Researcher: The target is an N-acetyltransferase from Ideonella dechloratans: MSESTEPVIVHNAAASRFETKVNGLLCVASYHLHNGVMDMVHTGVPPALEGRGIAGRLVAAALDHARAQGLKVRPSCSYVAVYMRRHPDTLDLQTR

The starting minibinder is: GEHDTLEELKREIFALVDRFMELMELMRERLGLSKEGYRALDRRLDQILDIFANMTTENARRAKAMLEENIRIMERILRENQ

A model of the two together, with the target as the first chain:
Amino acid sequence: MSESTEPVIVHNAAASRFETKVNGLLCVASYHLHNGVMDMVHTGVPPALEGRGIAGRLVAAALDHARAQGLKVRPSCSYVAVYMRRHPDTLDLQTR
Amino acid sequence: GEHDTLEELKREIFALVDRFMELMELMRERLGLSKEGYRALDRRLDQILDIFANMTTENARRAKAMLEENIRIMERILRENQ
């Protein structure tokens, strides 16, 4: 086990979220999975960790997972909606 | 109300993100922005939006102000370099 310069993103399927811990603080991108749709409902980054791009990494991991699993993504969380708009190659995953 | 204010800020942020991305592309096309320069602007945008990930009115106002300031700078650079 060694320290990484980048956060390790973990898919916690039991808790329906992608997560990472940085300096003991939990950062998340949470979803509800229903009928082949990953409904991404919440992103959370503690204020002490803002500005490091952590939310973007969490969302990227979630979208990679959705693509690998043949899922569609509903961006109920506004951060995810903005993220997908910024990354047009992810728009094929988007659903209502 | 307060929730109406946040929803308005979200709409403004979406529009500002669209404009920021448009300006990044204009700088690439018209000013010959290097790959490194483009990545730096993308990282800047990512850092600003990370503040927005914590969906409060205060953070949305902060993110909006930072987007506006960066857009003004990019517009000035494009104007001053033809």
């Amino acid at each position: 086990m060694s320290e990484s310069t980048e956060p390790v993103i973990v898919h916690n399927a039991a808790a329906s979220r992608f997560e990472t811990k940085v300096n003991g603080l939990l950062c998340v991108a949470s979803y509800h999975l229903h009928n082949g749709v990953m409904d991404m409902v919440h992103t959370g980054v503690p204020p002490a960790l803002e500005g490091r791009g952590i939310a973007g990494r969490l969302v990227a991991a979630a979208l990679d997972h959705a693509r690998a699993q043949g899922l569609k993504v509903r961006p109920s969380c506004s951060y995810v909606a903005v993220y997908m708009r910024r990354h047009p190659d992810t728009l094929d995953l988007q659903t209502r | 109300g307060e929730h109406d204010t946040l929803e308005e800020l979200k709409r403004e942020i979406f529009a500002l993100v669209d404009r920021f991305m448009e300006l990044m592309e204009l700088m690439r096309e018209r000013l010959g922005l290097s790959k490194e320069g483009y990545r730096a602007l993308d990282r800047r945008l990512d850092q600003i939006l990370d503040i927005f990930a914590n969906m409060t009115t205060e953070n949305a106002r902060r993110a909006k102000a930072m987007l506006e300031e960066n857009i003004r700078i990019m517009e000035r650079i494009l104007r001053e370099n033809q």

All the structures and outcomes here are computed predictions, not measurements.

The first mutation is L45M, in the binder's second helix, where leucine packs against target R86. Tighter, looser, or the same binding?

Modeller: Tighter, by prediction, so M45 is carried forward. It also lies against R86. The contacts don't explain the gain, though flexible methionine may fit the long arginine side chain better.

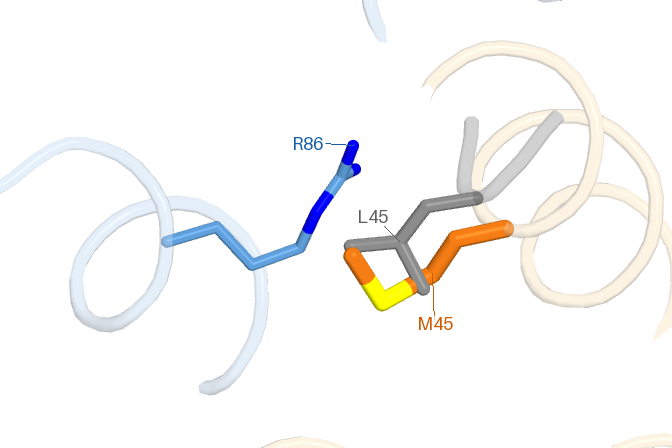
L45M beside target R86, with the old side chain gray, the new one orange and target residues blue. Throughout, dashed lines are the polar contacts of just the one model drawn; the text follows the consensus of the predictions, so the two can differ.

Researcher: Binder F14, in the first helix, rests on target A81 and V82. Does F14Y push affinity up or down?

Modeller: Down, in the prediction, so F14 stays. Tyrosine keeps V82 but loses A81. Its hydroxyl may suit this small nonpolar patch poorly.

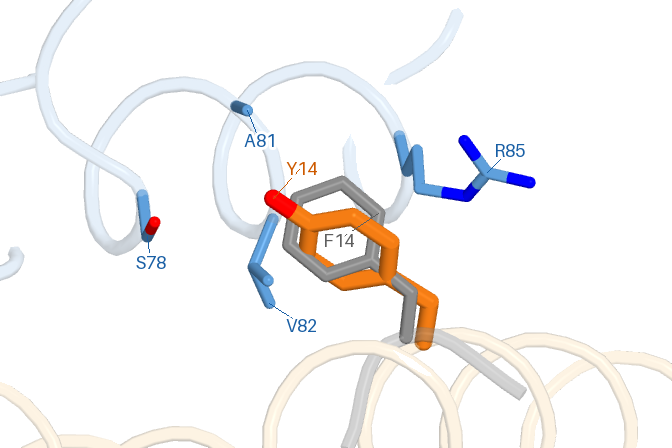
F14Y with target S78, A81, V82 and R85.

Researcher: Next come F14M, L49G, I51V and M55E together. Besides F14's contacts, L49 touches target V82 and R86, I51 grazes target E50, and loop residue M55 lies on target S78 and Y79. How well does this variant bind?

Modeller: Probably better than before, and all four are kept. M14 adds target R85, G49 gives up most contact, and V51 settles against E50. E55 hydrogen-bonds to S78's side chain and backbone. That polar pairing plausibly helps, but no single mutation can take the credit.

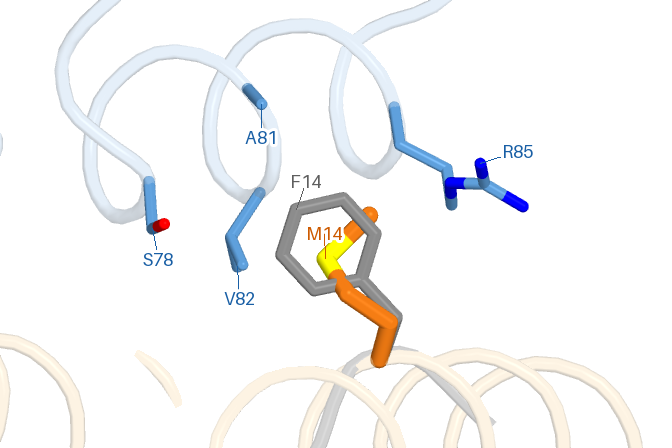
F14M with target S78, A81, V82 and R85.

Researcher: Binder R62, in the third helix, forms a salt bridge with target E50. Verdict on R62K?

Modeller: Predicted to be detrimental, so R62 stays. Lysine makes no steady contact, and binder V51 also loses E50. Positive charge alone seems insufficient; arginine's reach and broad guanidinium group probably matter.

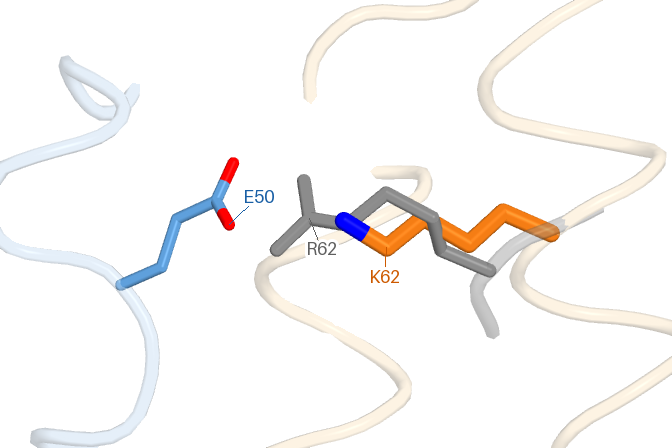
R62K with target E50.

Researcher: Binder D42 has a salt bridge and a backbone hydrogen bond to target R86, while V51 touches target E50. Is binding tighter, looser or the same with D42W and V51I?

Modeller: Looser, as modelled, and neither is kept. I51 still touches E50. Tryptophan lies against R86 without either polar interaction, which may be the cost.

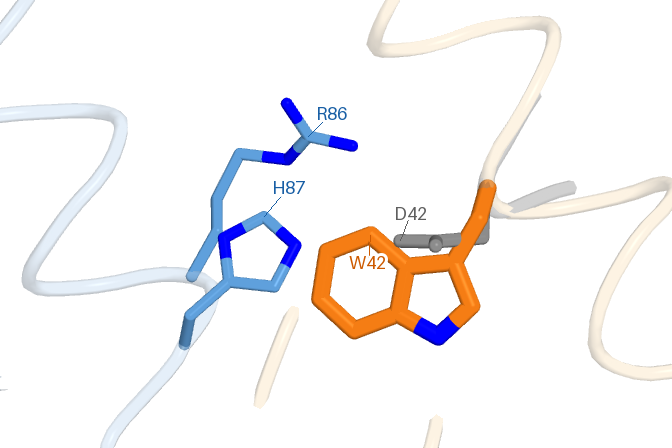
D42W with target R86 and H87.

Researcher: Binder M45 contacts target R86, and G49 only brushes target A55 and Y79. Does restoring both leucines, M45L and G49L, move affinity up or down?

Modeller: Down, it is predicted, so both are dropped. L45 keeps R86 and L49 reaches Y79, V82 and R86, but binder V51 loses target E50 and binder F52 loses Y79. The added bulk may displace neighbours, although undoing the helpful L45M could account for the result.

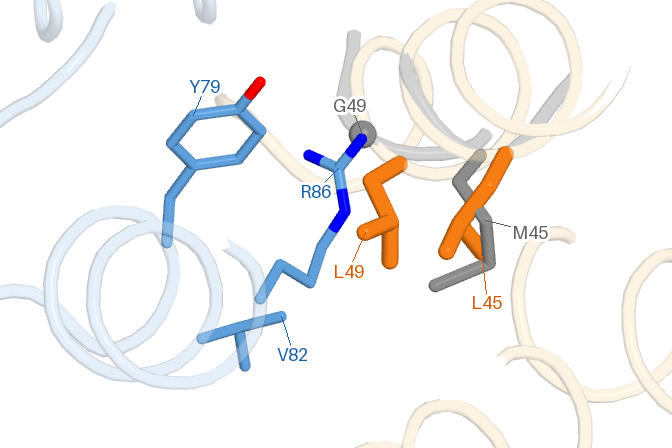
G49L and M45L with target Y79, V82 and R86.

Researcher: Binder F52 packs against target S78 and Y79, and A53 lightly touches target T43, V45, A55 and Y79. After F52P and A53L, how well does it bind?

Modeller: Probably far less well, so both are discarded. P52 has no stable contact, L53 only grazes S78, and binder D50 loses hydrogen bonds to the backbone of target R52 and G53. Proline may distort the helix end, while leucine may crowd it.

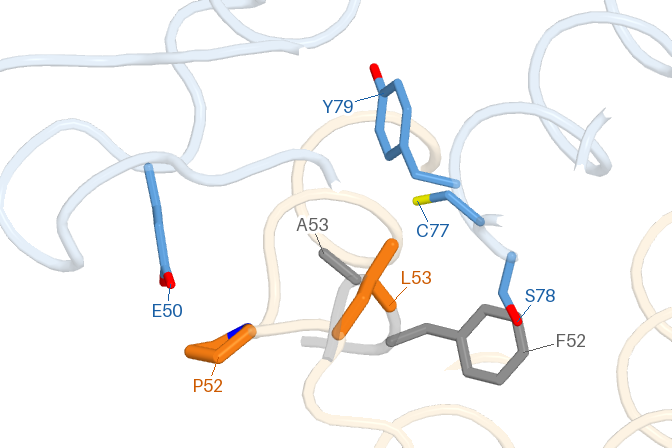
A53L and F52P with target E50, C77, S78 and Y79, the old binder laid onto the new pose.

Researcher: Binder M14 covers target A81, V82 and R85, and loop residue N54 touches target G44. Your verdict on M14I with N54V?

Modeller: Detrimental in the prediction; neither is retained. V54 still meets G44, but I14 keeps only R85. Branched isoleucine may be unable to spread across the patch, though valine could share the blame.

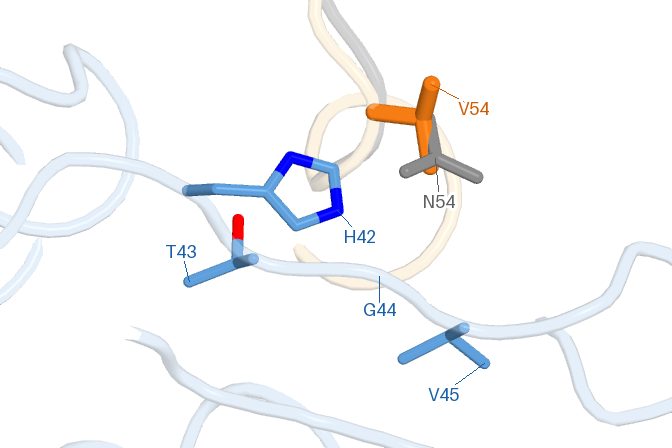
N54V with target H42, T43, G44 and V45.

Researcher: Binder Q47 sits against target G51. Does Q47N give tighter, looser or the same binding?

Modeller: Predicted looser, so Q47 remains. The shorter asparagine still touches G51, while binder V51 loses target E50. That hints at a small shift, but the contacts give no clear cause.

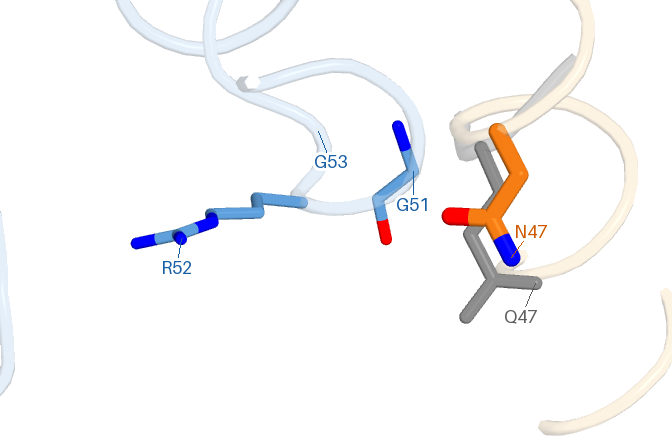
Q47N with target G51, R52 and G53.

Researcher: Binder D18 and D42 form salt bridges with target R85 and R86, respectively. Do D18E and D42E send affinity up or down?

Modeller: Up, as computed, and both join the best design so far. E18 keeps its salt bridge, while E42 shows only the backbone hydrogen bond to R86 in this structure. Longer acids may sit more comfortably beside these arginines, but the contacts show no obvious gain.

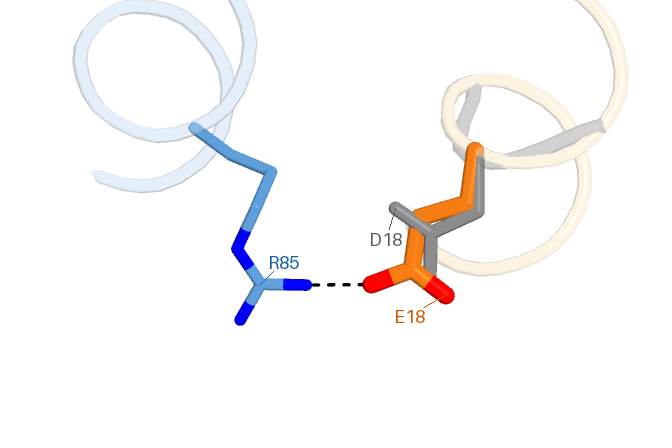
D18E with target R85.

Researcher: Binder F20 and N70, in the first and third helices, have no steady target contact. How well does a variant with F20W and N70F bind?

Modeller: Probably better than before, so both are carried forward. W20 just brushes target R86, and F70 stays off the interface. Larger aromatic groups might steady the binder's own helices, but the contacts leave this unexplained.

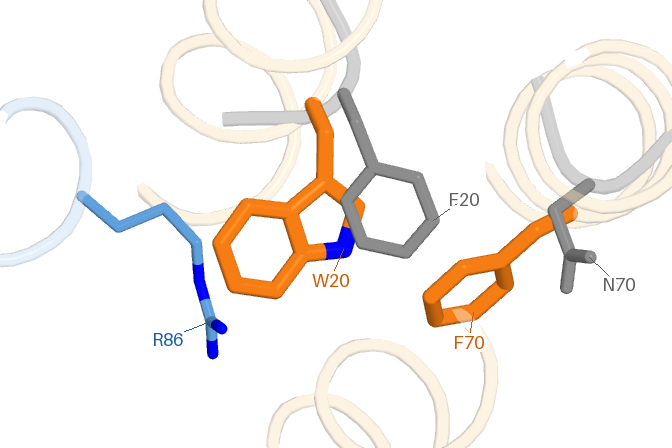
F20W and N70F with target R86.

Researcher: Binder V51 touches target E50, and F52 now spans target S78, Y79 and V82. Verdict on V51E with F52V?

Modeller: Strongly detrimental, by prediction, and both are dropped. E51 puts a negative charge beside E50, and V52 retains only Y79. Repulsion and lost packing probably outweigh new hydrogen bonds from binder N54 and N59 to E50.

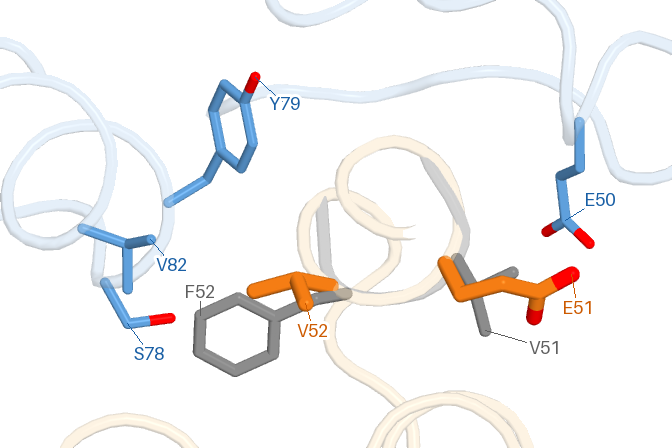
F52V and V51E with target E50, S78, Y79 and V82.

Researcher: Binder V17 contacts target V82 and R86. A53 rests on target Y79, and its backbone hydrogen-bonds to target T43. With V17I and A53L, is binding tighter, looser or the same?

Modeller: Much looser in the model, so neither stays. I17 barely reaches its partners. L53 packs against target T43, V45, A55 and Y79, but the hydrogen bond is gone. The larger side chains may wedge the surfaces apart despite touching more residues.

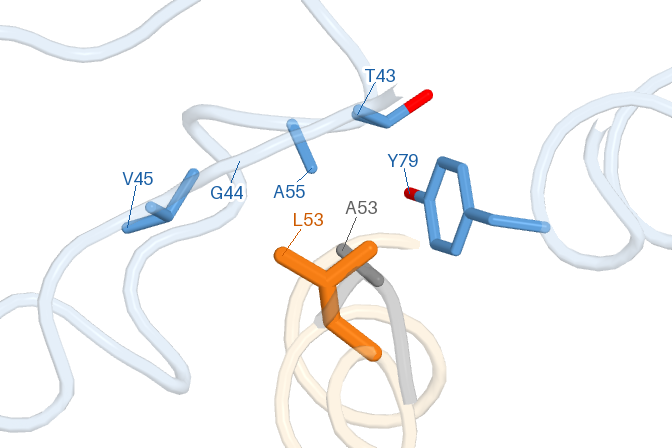
A53L with target T43, G44, V45, A55 and Y79.

Researcher: Binder E55 touches target C77 and hydrogen-bonds to target S78, while R62 pairs with target E50. Up or down in affinity with E55K and R62Y?

Modeller: Sharply down, as predicted; both are rejected. K55 trades S78 for a hydrogen bond to target T43, and Y62 makes no lasting contact. Losing both polar anchors is the likely cause.

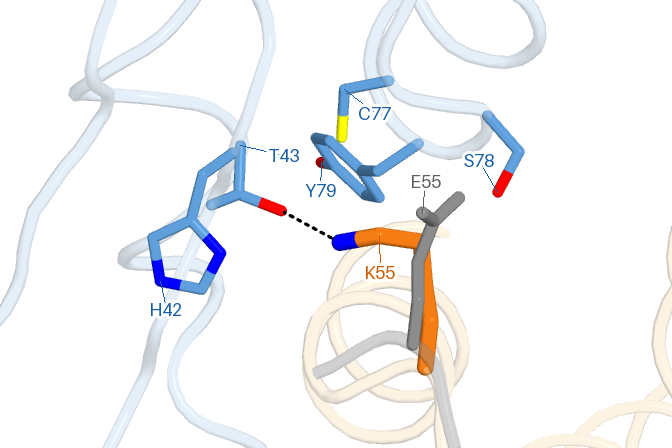
E55K with target H42, T43, C77, S78 and Y79.

Researcher: In the best design so far, E42 forms a salt bridge with target R86, and F52 covers target S78, Y79 and V82. How does it bind after E42A and F52L?

Modeller: Probably far less well, so neither is adopted. A42 hardly touches R86, L52 loses S78, and binder V17 also loses R86. Leucine seems a poor substitute for the flat ring, though the missing charge could matter as much.

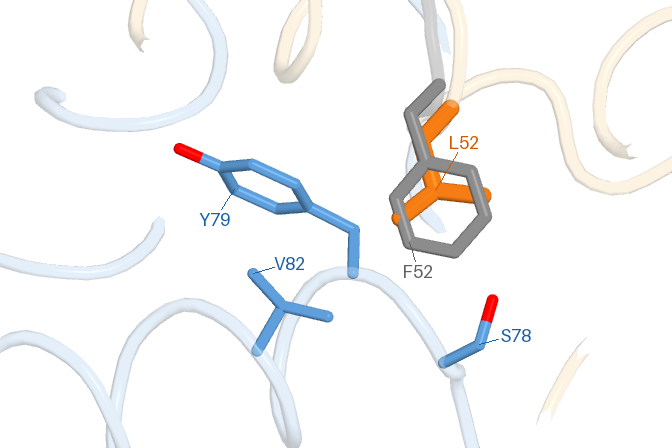
F52L with target S78, Y79 and V82.

Researcher: Binder V51 meets target E50. N54 lies along target G44 and V45, hydrogen-bonding to V45's backbone. Verdict on V51I with N54K?

Modeller: Expected to be detrimental, and both are set aside. I51 keeps E50, but K54 only grazes target T43, and binder A53 loses its hydrogen bond there. Asparagine's short amide probably suits this exposed backbone better.

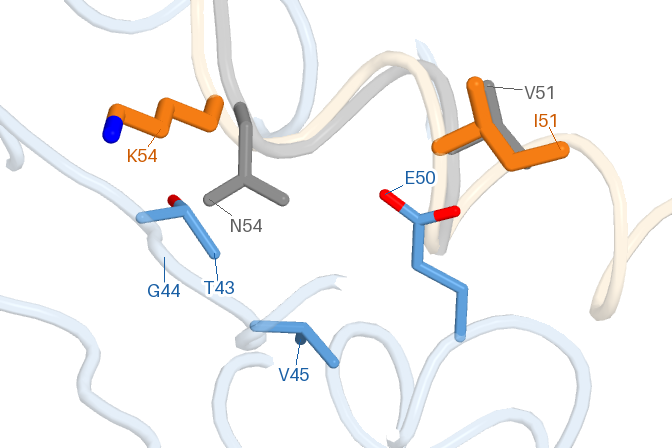
N54K and V51I with target T43, G44, V45 and E50.

Researcher: Now E18H, Q47N, D50S and R62E. Binder E18 and R62 pair with target R85 and E50, and Q47 touches target G51. Binder D50 hydrogen-bonds to the target backbone from G51 through A55. Tighter, looser or the same?

Modeller: Far looser, by prediction, and none is kept. The variant has no reliable placement on the target, so its contacts can't be read. Serine probably cannot replace a carboxylate cradled by backbone amides, and E62 could repel target E50, but the four effects are inseparable.

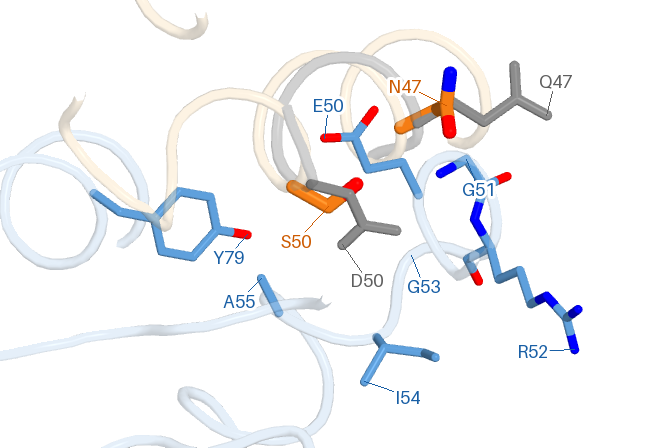
D50S and Q47N with target E50, G51, R52, G53, I54, A55 and Y79, the variant laid onto the earlier design's pose.

Researcher: Binder M14 packs against target A81, V82 and R85, and E55 grips target S78 beside C77. Do M14F and E55Q raise or lower affinity?

Modeller: Neither, it seems from the prediction, so M14 and E55 stay. F14 covers the same residues, and Q55 keeps a hydrogen bond to S78's side chain but not its backbone. Both look tolerable, unless their effects cancel.

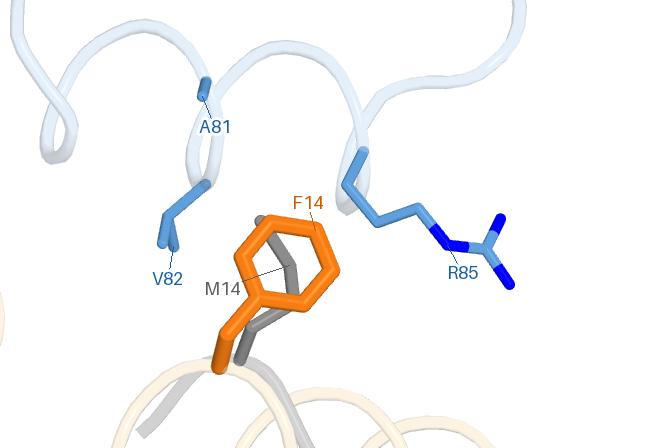
M14F with target A81, V82 and R85.

Researcher: Binder F52 and E55 both contact target S78, with F52 also on Y79 and V82, and E55 on C77. How well does the binder do with F52N and E55S?

Modeller: It probably binds far less well, and both are dropped. N52 only skims Y79, S55 barely reaches S78, and binder A53 loses its hydrogen bond to target T43. These short polar residues seem unable to span the gap.

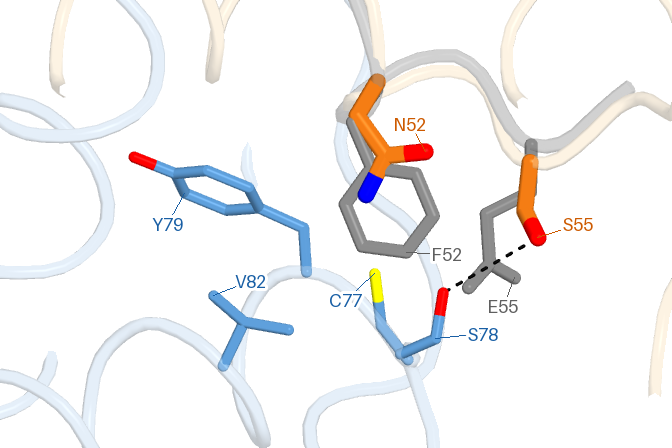
E55S and F52N with target C77, S78, Y79 and V82.

Researcher: Which design is best overall?

Modeller: The one carrying F14M, D18E, F20W, D42E, L45M, L49G, I51V, M55E and N70F. It has a confidently modelled interface and is predicted to bind far better than the start: GEHDTLEELKREIMALVERWMELMELMRERLGLSKEGYRALERRMDQIGDVFANETTENARRAKAMLEEFIRIMERILRENQ

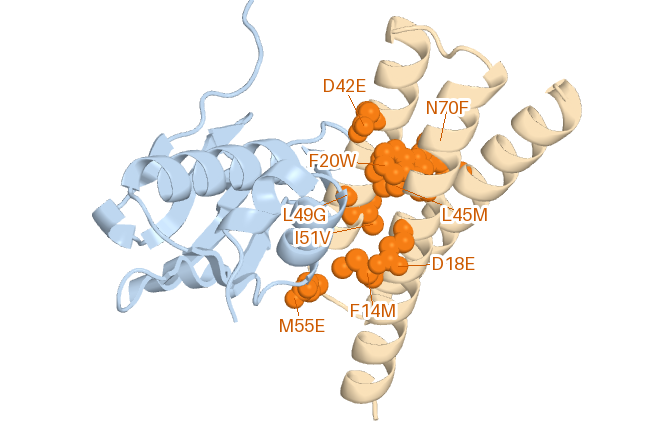
The final complex, with the target pale blue, the binder pale orange and side chains that differ from the start as orange spheres.

Researcher: What does this target want from a binder?

Modeller: The predictions favor aspartate at binder position 50, facing the target backbone from G51 to A55, with glutamine at 47 alongside. They favor acids at binder 18, 42 and 46 for target R85 and R86, and arginine at 62 for target E50.

Against the target helix from S78 to R86, they favor nonpolar binder residues: phenylalanine at 52, methionine or phenylalanine at 14, valine at 17 and methionine at 45. Binder 49, 51 and 53 seem best kept small. In the binder's loop, asparagine at 54 suits target V45's backbone, and glutamate or perhaps glutamine at 55 suits target S78. Aromatics at binder 20 and 70 are favored together, for unclear reasons.

They disfavor tyrosine at binder 14, asparagine at 47 and lysine at 62. Judging only from combined mutations, they also disfavor replacing binder F52, enlarging binder A53, or placing an acid beside target E50.